# Shaping a minibinder against arsenate reductase

A proline sits where a loop runs into a helix on arsenate reductase from Pseudomonadota, presenting its nonpolar ring among charged neighbours. This patch is the target site for an 85-residue minibinder. Every structure and effect described here is a prediction, with no binding measurements behind it.

Target sequence: MPDTVKTLLFVCTHNRCRSILCEALTNHLAGGRLRAFSAGSQPAGAVHPETLAQLEARGIATAGLKSQSWEAFADLAPDVVVTVCDSAAGEQCPLWMGATAKVHWGLPDPSKVPGPGPEQDAAFAAVIATIEGRLQHLLTREPEHLDQAGFVEALVSLTTEEY

Starting binder: GLSARERARDYMEEMGEDIDESRLAVLERIYAAVLRGDLEGAREIVVRAAREAYPEMSERRVERYAEFDVEIAKAFIERQRRREQ

The two are predicted to dock like this:
Amino acid sequence: MPDTVKTLLFVCTHNRCRSILCEALTNHLAGGRLRAFSAGSQPAGAVHPETLAQLEARGIATAGLKSQSWEAFADLAPDVVVTVCDSAAGEQCPLWMGATAKVHWGLPDPSKVPGPGPEQDAAFAAVIATIEGRLQHLLTREPEHLDQAGFVEALVSLTTEEY
Amino acid sequence: GLSARERARDYMEEMGEDIDESRLAVLERIYAAVLRGDLEGAREIVVRAAREAYPEMSERRVERYAEFDVEIAKAFIERQRRREQ
């Protein structure tokens, strides 16, 4: 058993696509070494159908994924909150007001590409590859053995777009 | 208050969708149905539109789009009404 299981809360505005992808991919790849959740500041109320389809096509579990308010996590003390809005494209990030350490993992929103269809499929594949690359690199840092400051530093180091 | 068409257009703008008249017309009908409480009618509109646009789409995916579009419309209308106060 790892000494600690680091927890991540991925946050975007609607919790329908990017934060859902991050949650599902983290839990799939980490094999119990990390635990991820997701939420939105203004939740859509449902996960985008293409988000679910893209995960299922890759054999990634979708049971339990939902669009939910970050208020549902008022009592959770995640180790880090990760915002995933695309600030480089001018998207406003929701402001997490808790004391929890915050890291920004800007991601384009593939669900805004018209679809379903091959252009949207390519956009999903690109974002999924970015998330997977960041997570694989994070896992090489053995996050279960890092202290809080080391874990935050590891997450910040993954904000580059190339993996 | 906002009309169903204005609400649908606001949704498309918030989501970054290009304003396509055909898509807007479908969304307007969905929003109108949700505003009058006809959720089954709203689902039927989505199902019909999805089958017409994507005739090979699986039944499972069509049902997910129906759930998604109806739930989104409900949540978006609620937020719009709060802003109108």
């Amino acid at each position: 058993m790892p000494d600690t299981v680091k927890t991540l809360l991925f946050v975007c505005t609607h919790n329908r696509c990017r934060s859902i992808l991050c949650e599902a991919l983290t839990n799939h790849l980490a094999g119990g070494r990390l635990r991820a959740f997701s939420a939105g500041s203004q939740p859509a109320g449902a996960v985008h159908p293409e988000t679910l389809a893209q995960l299922e096509a890759r054999g990634i579990a979708t049971a339990g994924l939902k669009s939910q308010s970050w208020e549902a996590f008022a009592d959770l003390a995640p180790d880090v909150v990760v915002t995933v809005c695309d600030s480089a494209a001018g998207e406003q990030c929701p402001l997490w007001m808790g004391a929890t350490a915050k890291v920004h993992w800007g991601l384009p929103d593939p669900s805004k590409v018209p679809g379903p269809g091959p252009e949207q499929d390519a956009a999903f594949a690109a974002v999924i590859a970015t998330i997977e690359g960041r997570l694989q690199h994070l896992l090489t840092r053995e996050p279960e053995h890092l202290d809080q400051a080391g874990f935050v530093e590891a997450l910040v180091s993954l904000t580059t777009e190339e993996y | 208050g906002l009309s169903a068409r204005e609400r649908a257009r606001d949704y498309m703008e918030e989501m970054g969708e290009d304003i396509d008249e055909s898509r807007l017309a479908v969304l307007e009908r969905i929003y109108a149905a949700v505003l009058r409480g006809d959720l089954e009618g709203a689902r039927e509109i989505v199902v019909r539109a999805a089958r017409e646009a994507y005739p090979e789409m699986s039944e499972r995916r069509v049902e997910r789009y129906a759930e998604f579009d109806v739930e989104i419309a409900k949540a978006f209308i609620e937020r719009q009404r709060r802003r109108e106060q």

The binder's fourth helix lies along the target's Gln42–His48 loop and the helix that follows, passing over that proline, Pro49. Its first helix meets target His14, and one of its loops reaches target Gly115 and Pro116. Each design is made from and compared with the baseline, the best design so far.

## The fourth helix and the surface around target Pro49

The first design puts aspartate in place of Tyr65 on the binder, and predicted affinity falls steeply. The tyrosine rests against target Pro49 and Glu50 and hydrogen-bonds to the latter. The variant cannot be placed reliably on the target, so its contacts are unknown, but a short acid would plausibly cover less proline and repel the glutamate.

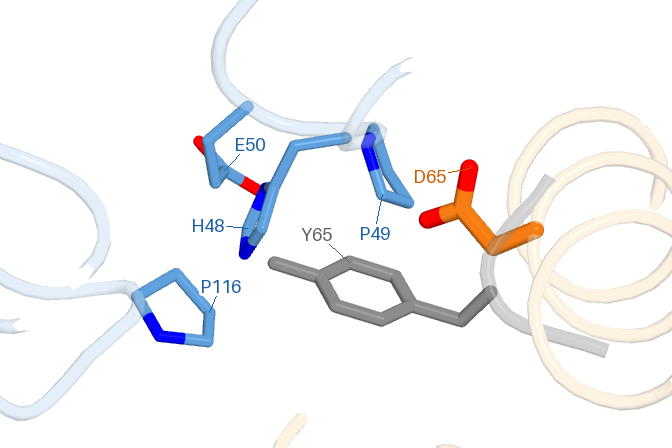
Aspartate (orange) in place of binder Tyr65 (gray), overlaid on the starting pose, with target His48, Pro49 and Glu50 in blue. Each close-up shows one of several predicted models, with close polar atoms joined by dashes; some don't hold up in repeat predictions, and the text doesn't count them.

The next design combines leucine in place of Arg64, lysine in place of Ala75 and glutamine in place of Arg79. The set is predicted to be tolerated, with no gain, and is not kept. Leu64 gives up a salt bridge to target Glu56 but still covers Pro49 and Leu52 and adds Ala53. Lys75 hydrogen-bonds to the backbone of target Gly45, while Gln79 loses the contact with target Gln42. Binder Arg61 also pairs with target Asp121, so gains and losses may cancel.

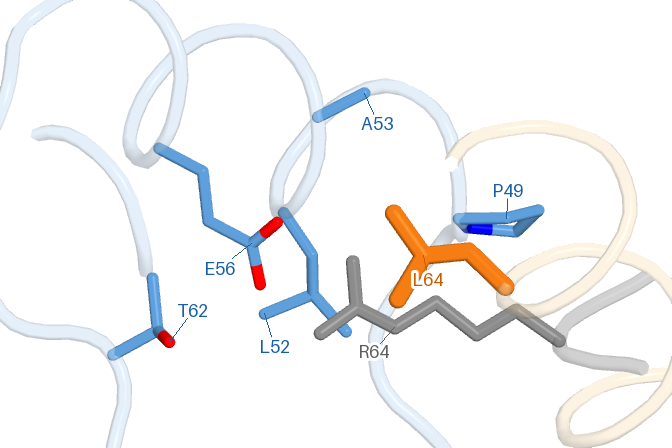
Leucine in place of binder Arg64, beside target Pro49, Leu52, Ala53 and Glu56.

Tyrosine in place of Phe68 is predicted to be advantageous. Either ring lies against the target from Ala46 to Pro49, but tyrosine turns a packing contact with target Arg16 into a hydrogen bond. Its hydroxyl probably gives the arginine a polar partner without disturbing the ring's fit. Tyr68 joins the baseline.

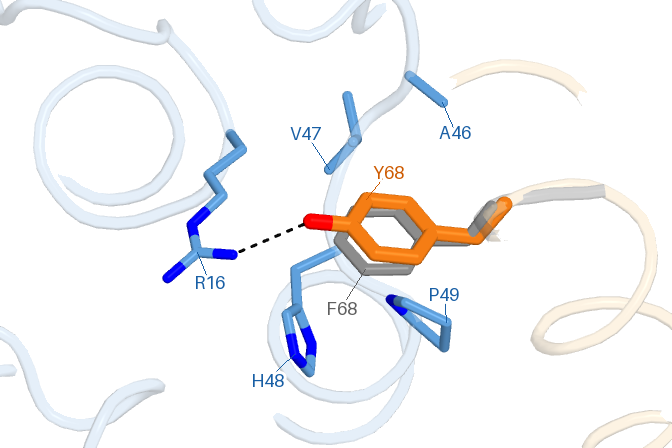
Tyrosine in place of binder Phe68, with target Arg16 and Ala46 through Pro49.

With valine in place of Ala75, predicted affinity rises sharply. Alanine only grazes target Ala44, whereas valine's branched side chain settles against it, apparently filling a gap. Its neighbours engage too: binder Glu71 meets target Ala46, and binder Arg79 lies against target Gln42 and hydrogen-bonds to the Pro43 backbone. Val75 is carried forward.

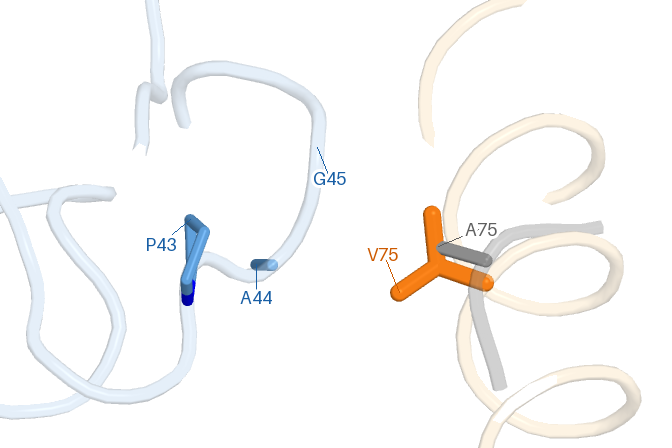
Valine in place of binder Ala75, near target Pro43, Ala44 and Gly45.

Valine in place of Arg64 is predicted to be damaging. Arginine spans target Pro49 and Leu52 and pairs with target Glu56, while valine retains only Pro49. Leucine also lacks the salt bridge yet is tolerated, albeit alongside other mutations, so reach may matter more than charge here.

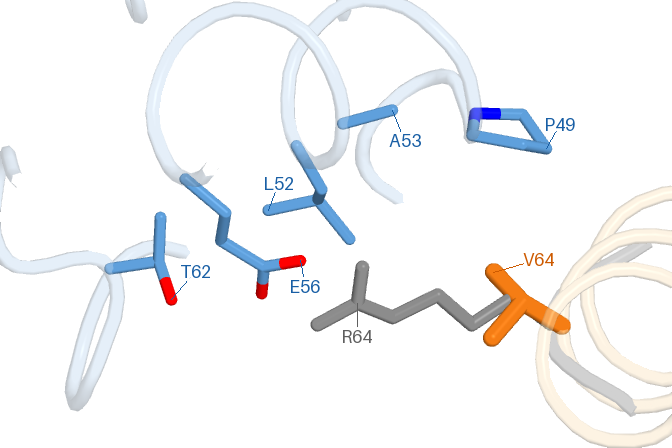
Valine in place of binder Arg64, facing target Pro49, Leu52 and Glu56.

Next comes histidine in place of Glu71, and predicted affinity falls. Like glutamate, it lies against target Gly45 and Ala46, and it adds hydrogen bonds to the backbone of Ala44 and Gly45. However, binder Arg64, Tyr65 and Arg79 lose their packing against target Pro49, Glu50 and Gln42, respectively. The new local bonds may come at the expense of the whole helix's fit.

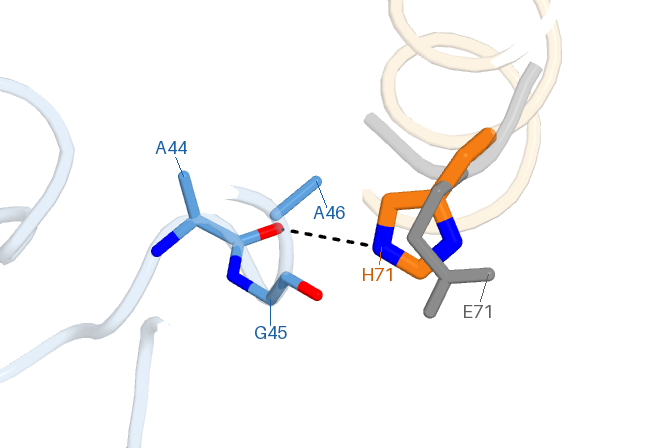
Histidine in place of binder Glu71, alongside target Ala44, Gly45 and Ala46.

## The flanks of the interface and the third helix

One design brings together asparagine in place of Glu14, phenylalanine in place of Tyr54 and lysine in place of Arg61. The combination is predicted to be damaging. Asn14 keeps the hydrogen bond to target His14 but not the packing, and Lys61 preserves the salt bridge to target Glu50. Phe54 touches target Gly115 and Pro116 but has no hydroxyl to bond with the glycine's backbone. Binder Tyr65 also stops packing against Glu50. Any of these losses could contribute.

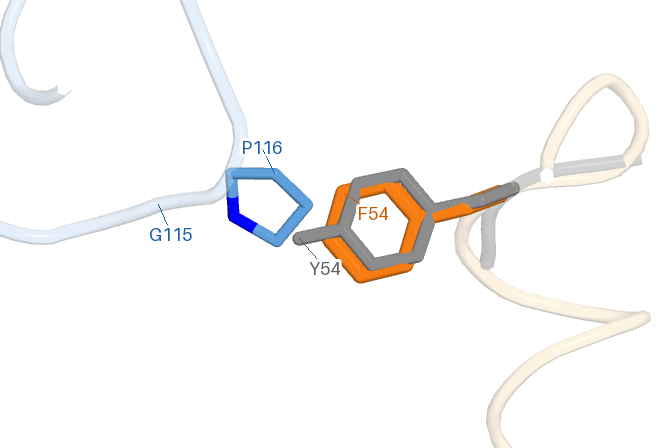
Phenylalanine in place of binder Tyr54, with target Gly115 and Pro116.

Lysine in place of Arg43, in the binder's third helix, leaves predicted affinity about level. Neither side chain holds a lasting contact with the target, which likely explains the indifference. Binder Met57 picks up target Pro116 to no evident benefit, and the baseline stays.

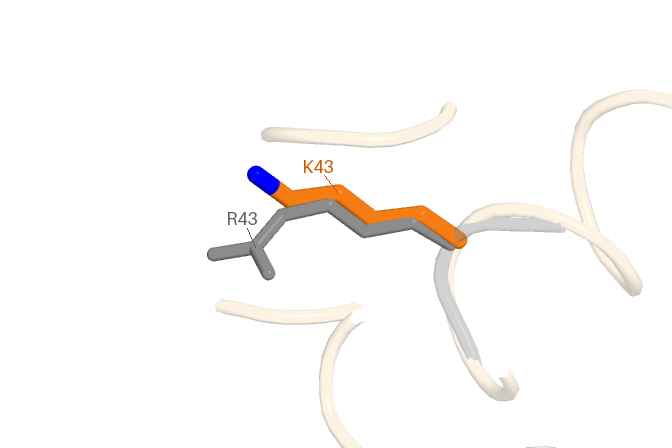
Lysine in place of binder Arg43, with no target residue close enough to draw.

Asparagine in place of Arg60 is predicted to be tolerated, though it is not adopted. The arginine's salt bridge to target Glu56 disappears, and binder Met57 again meets target Pro116. The bridge may be dispensable because binder Arg64 pairs with the same glutamate.

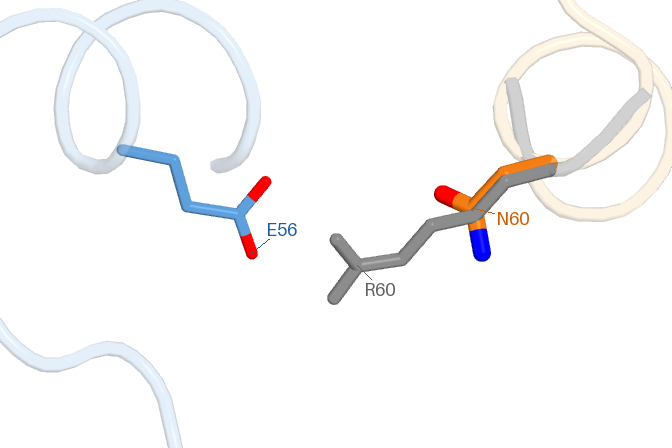
Asparagine in place of binder Arg60, opposite target Glu56.

## The central contacts and their neighbours

Aspartate in place of Tyr65 returns, now alongside Tyr68 and Val75, and is predicted to be severely damaging. The aspartate touches target Pro49 but loses both the packing and the hydrogen bond with Glu50. Binder Arg61 gains contact with Pro49 as binder Arg64 loses it. Both designs with Asp65 suggest that a small acid is a poor partner for this proline and glutamate.

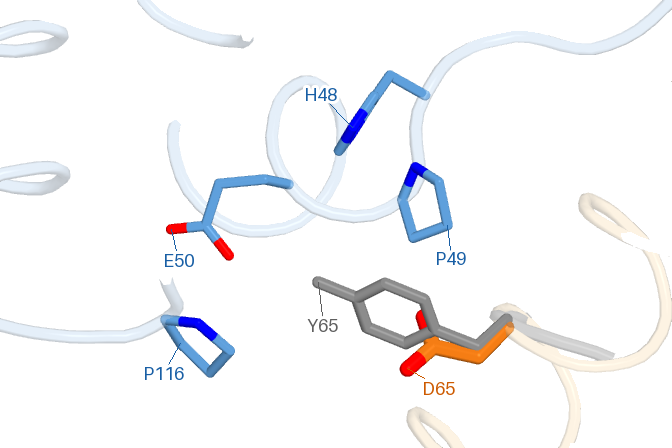
Aspartate in place of binder Tyr65, near target His48, Pro49, Glu50 and Pro116.

With phenylalanine in place of Tyr11, alanine in place of Met15 and glycine in place of Glu71, predicted affinity falls a long way. Phe11 loses a faint contact with target Arg16. Ala15 merely brushes target Lys112, whereas methionine covers His14 and Arg16, and Gly71 gives up target Gly45 and Ala46. Hydrogen bonds from binder Glu14 and Arg79 vanish too. Smaller side chains probably leave gaps, and glycine may loosen the helix, but these effects cannot be separated.

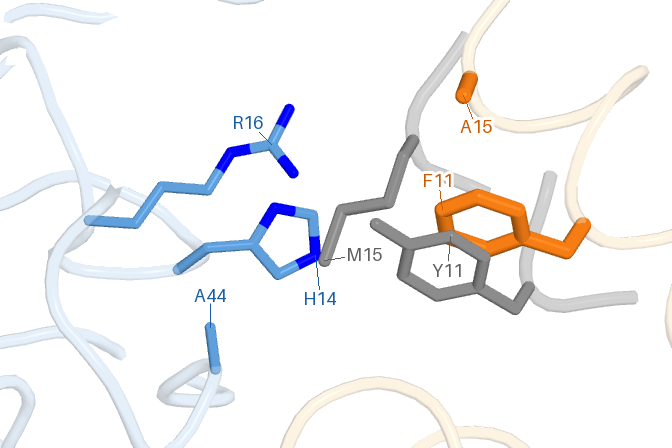
Alanine in place of binder Met15 and phenylalanine in place of Tyr11, with target His14, Arg16 and Ala44.

Another design carries valine in place of Tyr54, lysine in place of Arg61 and arginine in place of Tyr65. It is predicted to be highly damaging. Val54 keeps target Pro116 but loses the bond to Gly115. Lys61 only skims target Ala53, and Arg65 retains only target Pro49, so neither engages Glu50 despite their positive charge. A new hydrogen bond from binder Tyr11 to target Arg16 evidently does not compensate.

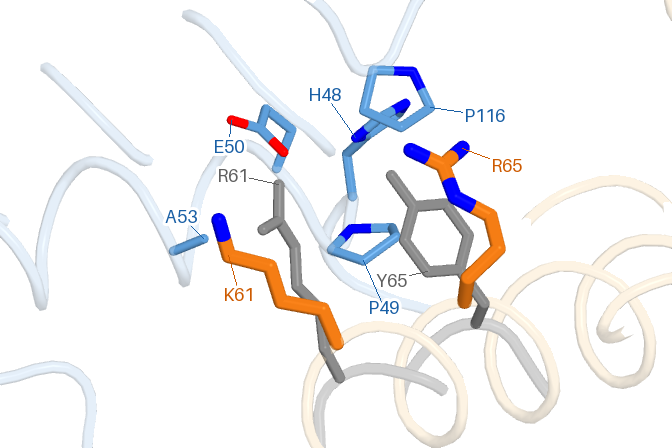
Arginine in place of binder Tyr65 and lysine in place of Arg61, around target Pro49, Glu50 and Ala53.

## From the third helix to target Ala44

Predicted affinity is essentially unchanged by arginine in place of Glu52, in the binder's third helix. Neither residue engages the target steadily, so the charge reversal probably goes unfelt. Binder Met57 once more touches target Pro116, and the mutation is left behind.

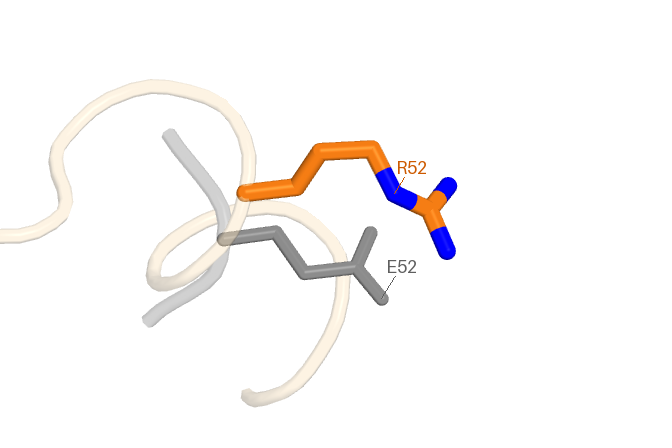
Arginine in place of binder Glu52, with no target residue near enough to show.

Leucine in place of Ile72 is predicted to be neutral. Both isomers sit against target Ala44, suggesting that this contact is insensitive to where the side chain branches. The baseline keeps isoleucine.

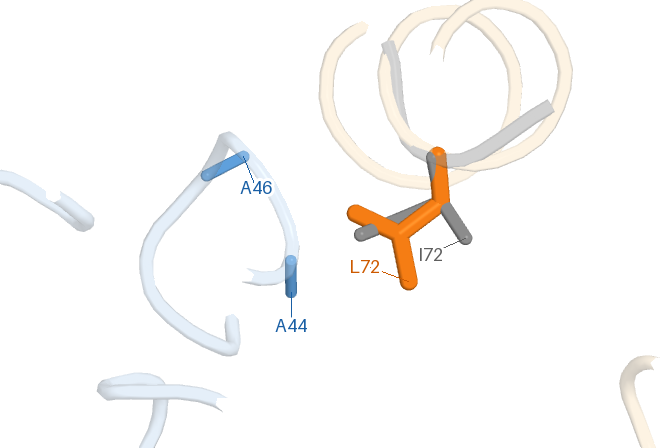
Leucine in place of binder Ile72, beside target Ala44 and Ala46.

When the binder takes tyrosine in place of Met15, asparagine in place of its own Glu56 and threonine in place of Ile72, predicted affinity rises. Tyr15 keeps methionine's contacts with target His14 and Arg16 and extends to Ala44. Thr72 still touches that alanine, and binder position 56 has no stable target contact before or after. Binder Arg83 gains a hydrogen bond to target Gln42. The ring's broader coverage is a plausible explanation, but no design isolates it. All three mutations are kept.

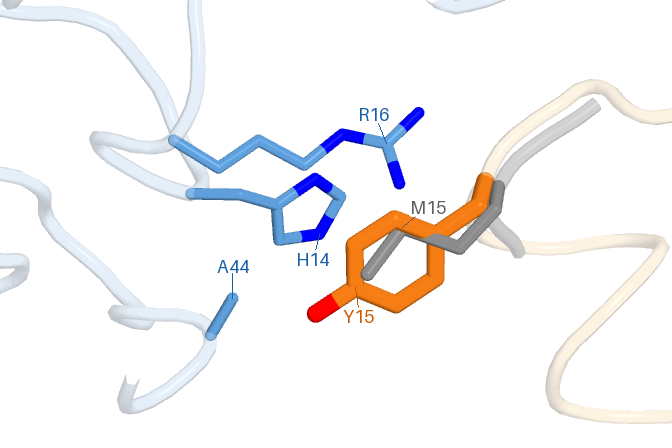
Tyrosine in place of binder Met15, with target His14, Arg16 and Ala44.

## The interface as a whole

The best design carries Tyr15, Asn56, Tyr68, Thr72 and Val75. Its interface is modelled with confidence, and its predicted affinity is far above the starting binder's.

Final binder: GLSARERARDYMEEYGEDIDESRLAVLERIYAAVLRGDLEGAREIVVRAAREAYPNMSERRVERYAEYDVETAKVFIERQRRREQ

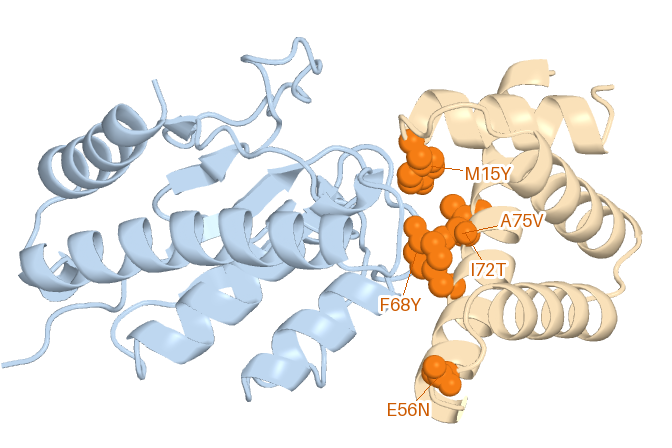
The final complex, with the target pale blue, the binder pale orange and side chains that differ from the start as orange spheres.

The predictions favor a binder whose fourth helix closely follows the target from Gln42 to Glu56. On that helix, they favor tyrosine at 65 for target Pro49 and Glu50, tyrosine at 68 to cover the loop and bond to target Arg16, and valine at 75 against target Ala44. Position 64 appears to need enough length to reach target Leu52, and glutamate is preferred to histidine at 71. Less certainly, since the evidence comes from combined mutations, they favor a large side chain at binder position 15 and tyrosine at 54.

Binder positions 43, 52, 60 and 72 show room for variation. The changes to avoid are an acid facing target Glu50, shorter side chains at the main packing positions, and new hydrogen bonds that cost contact elsewhere along the helix.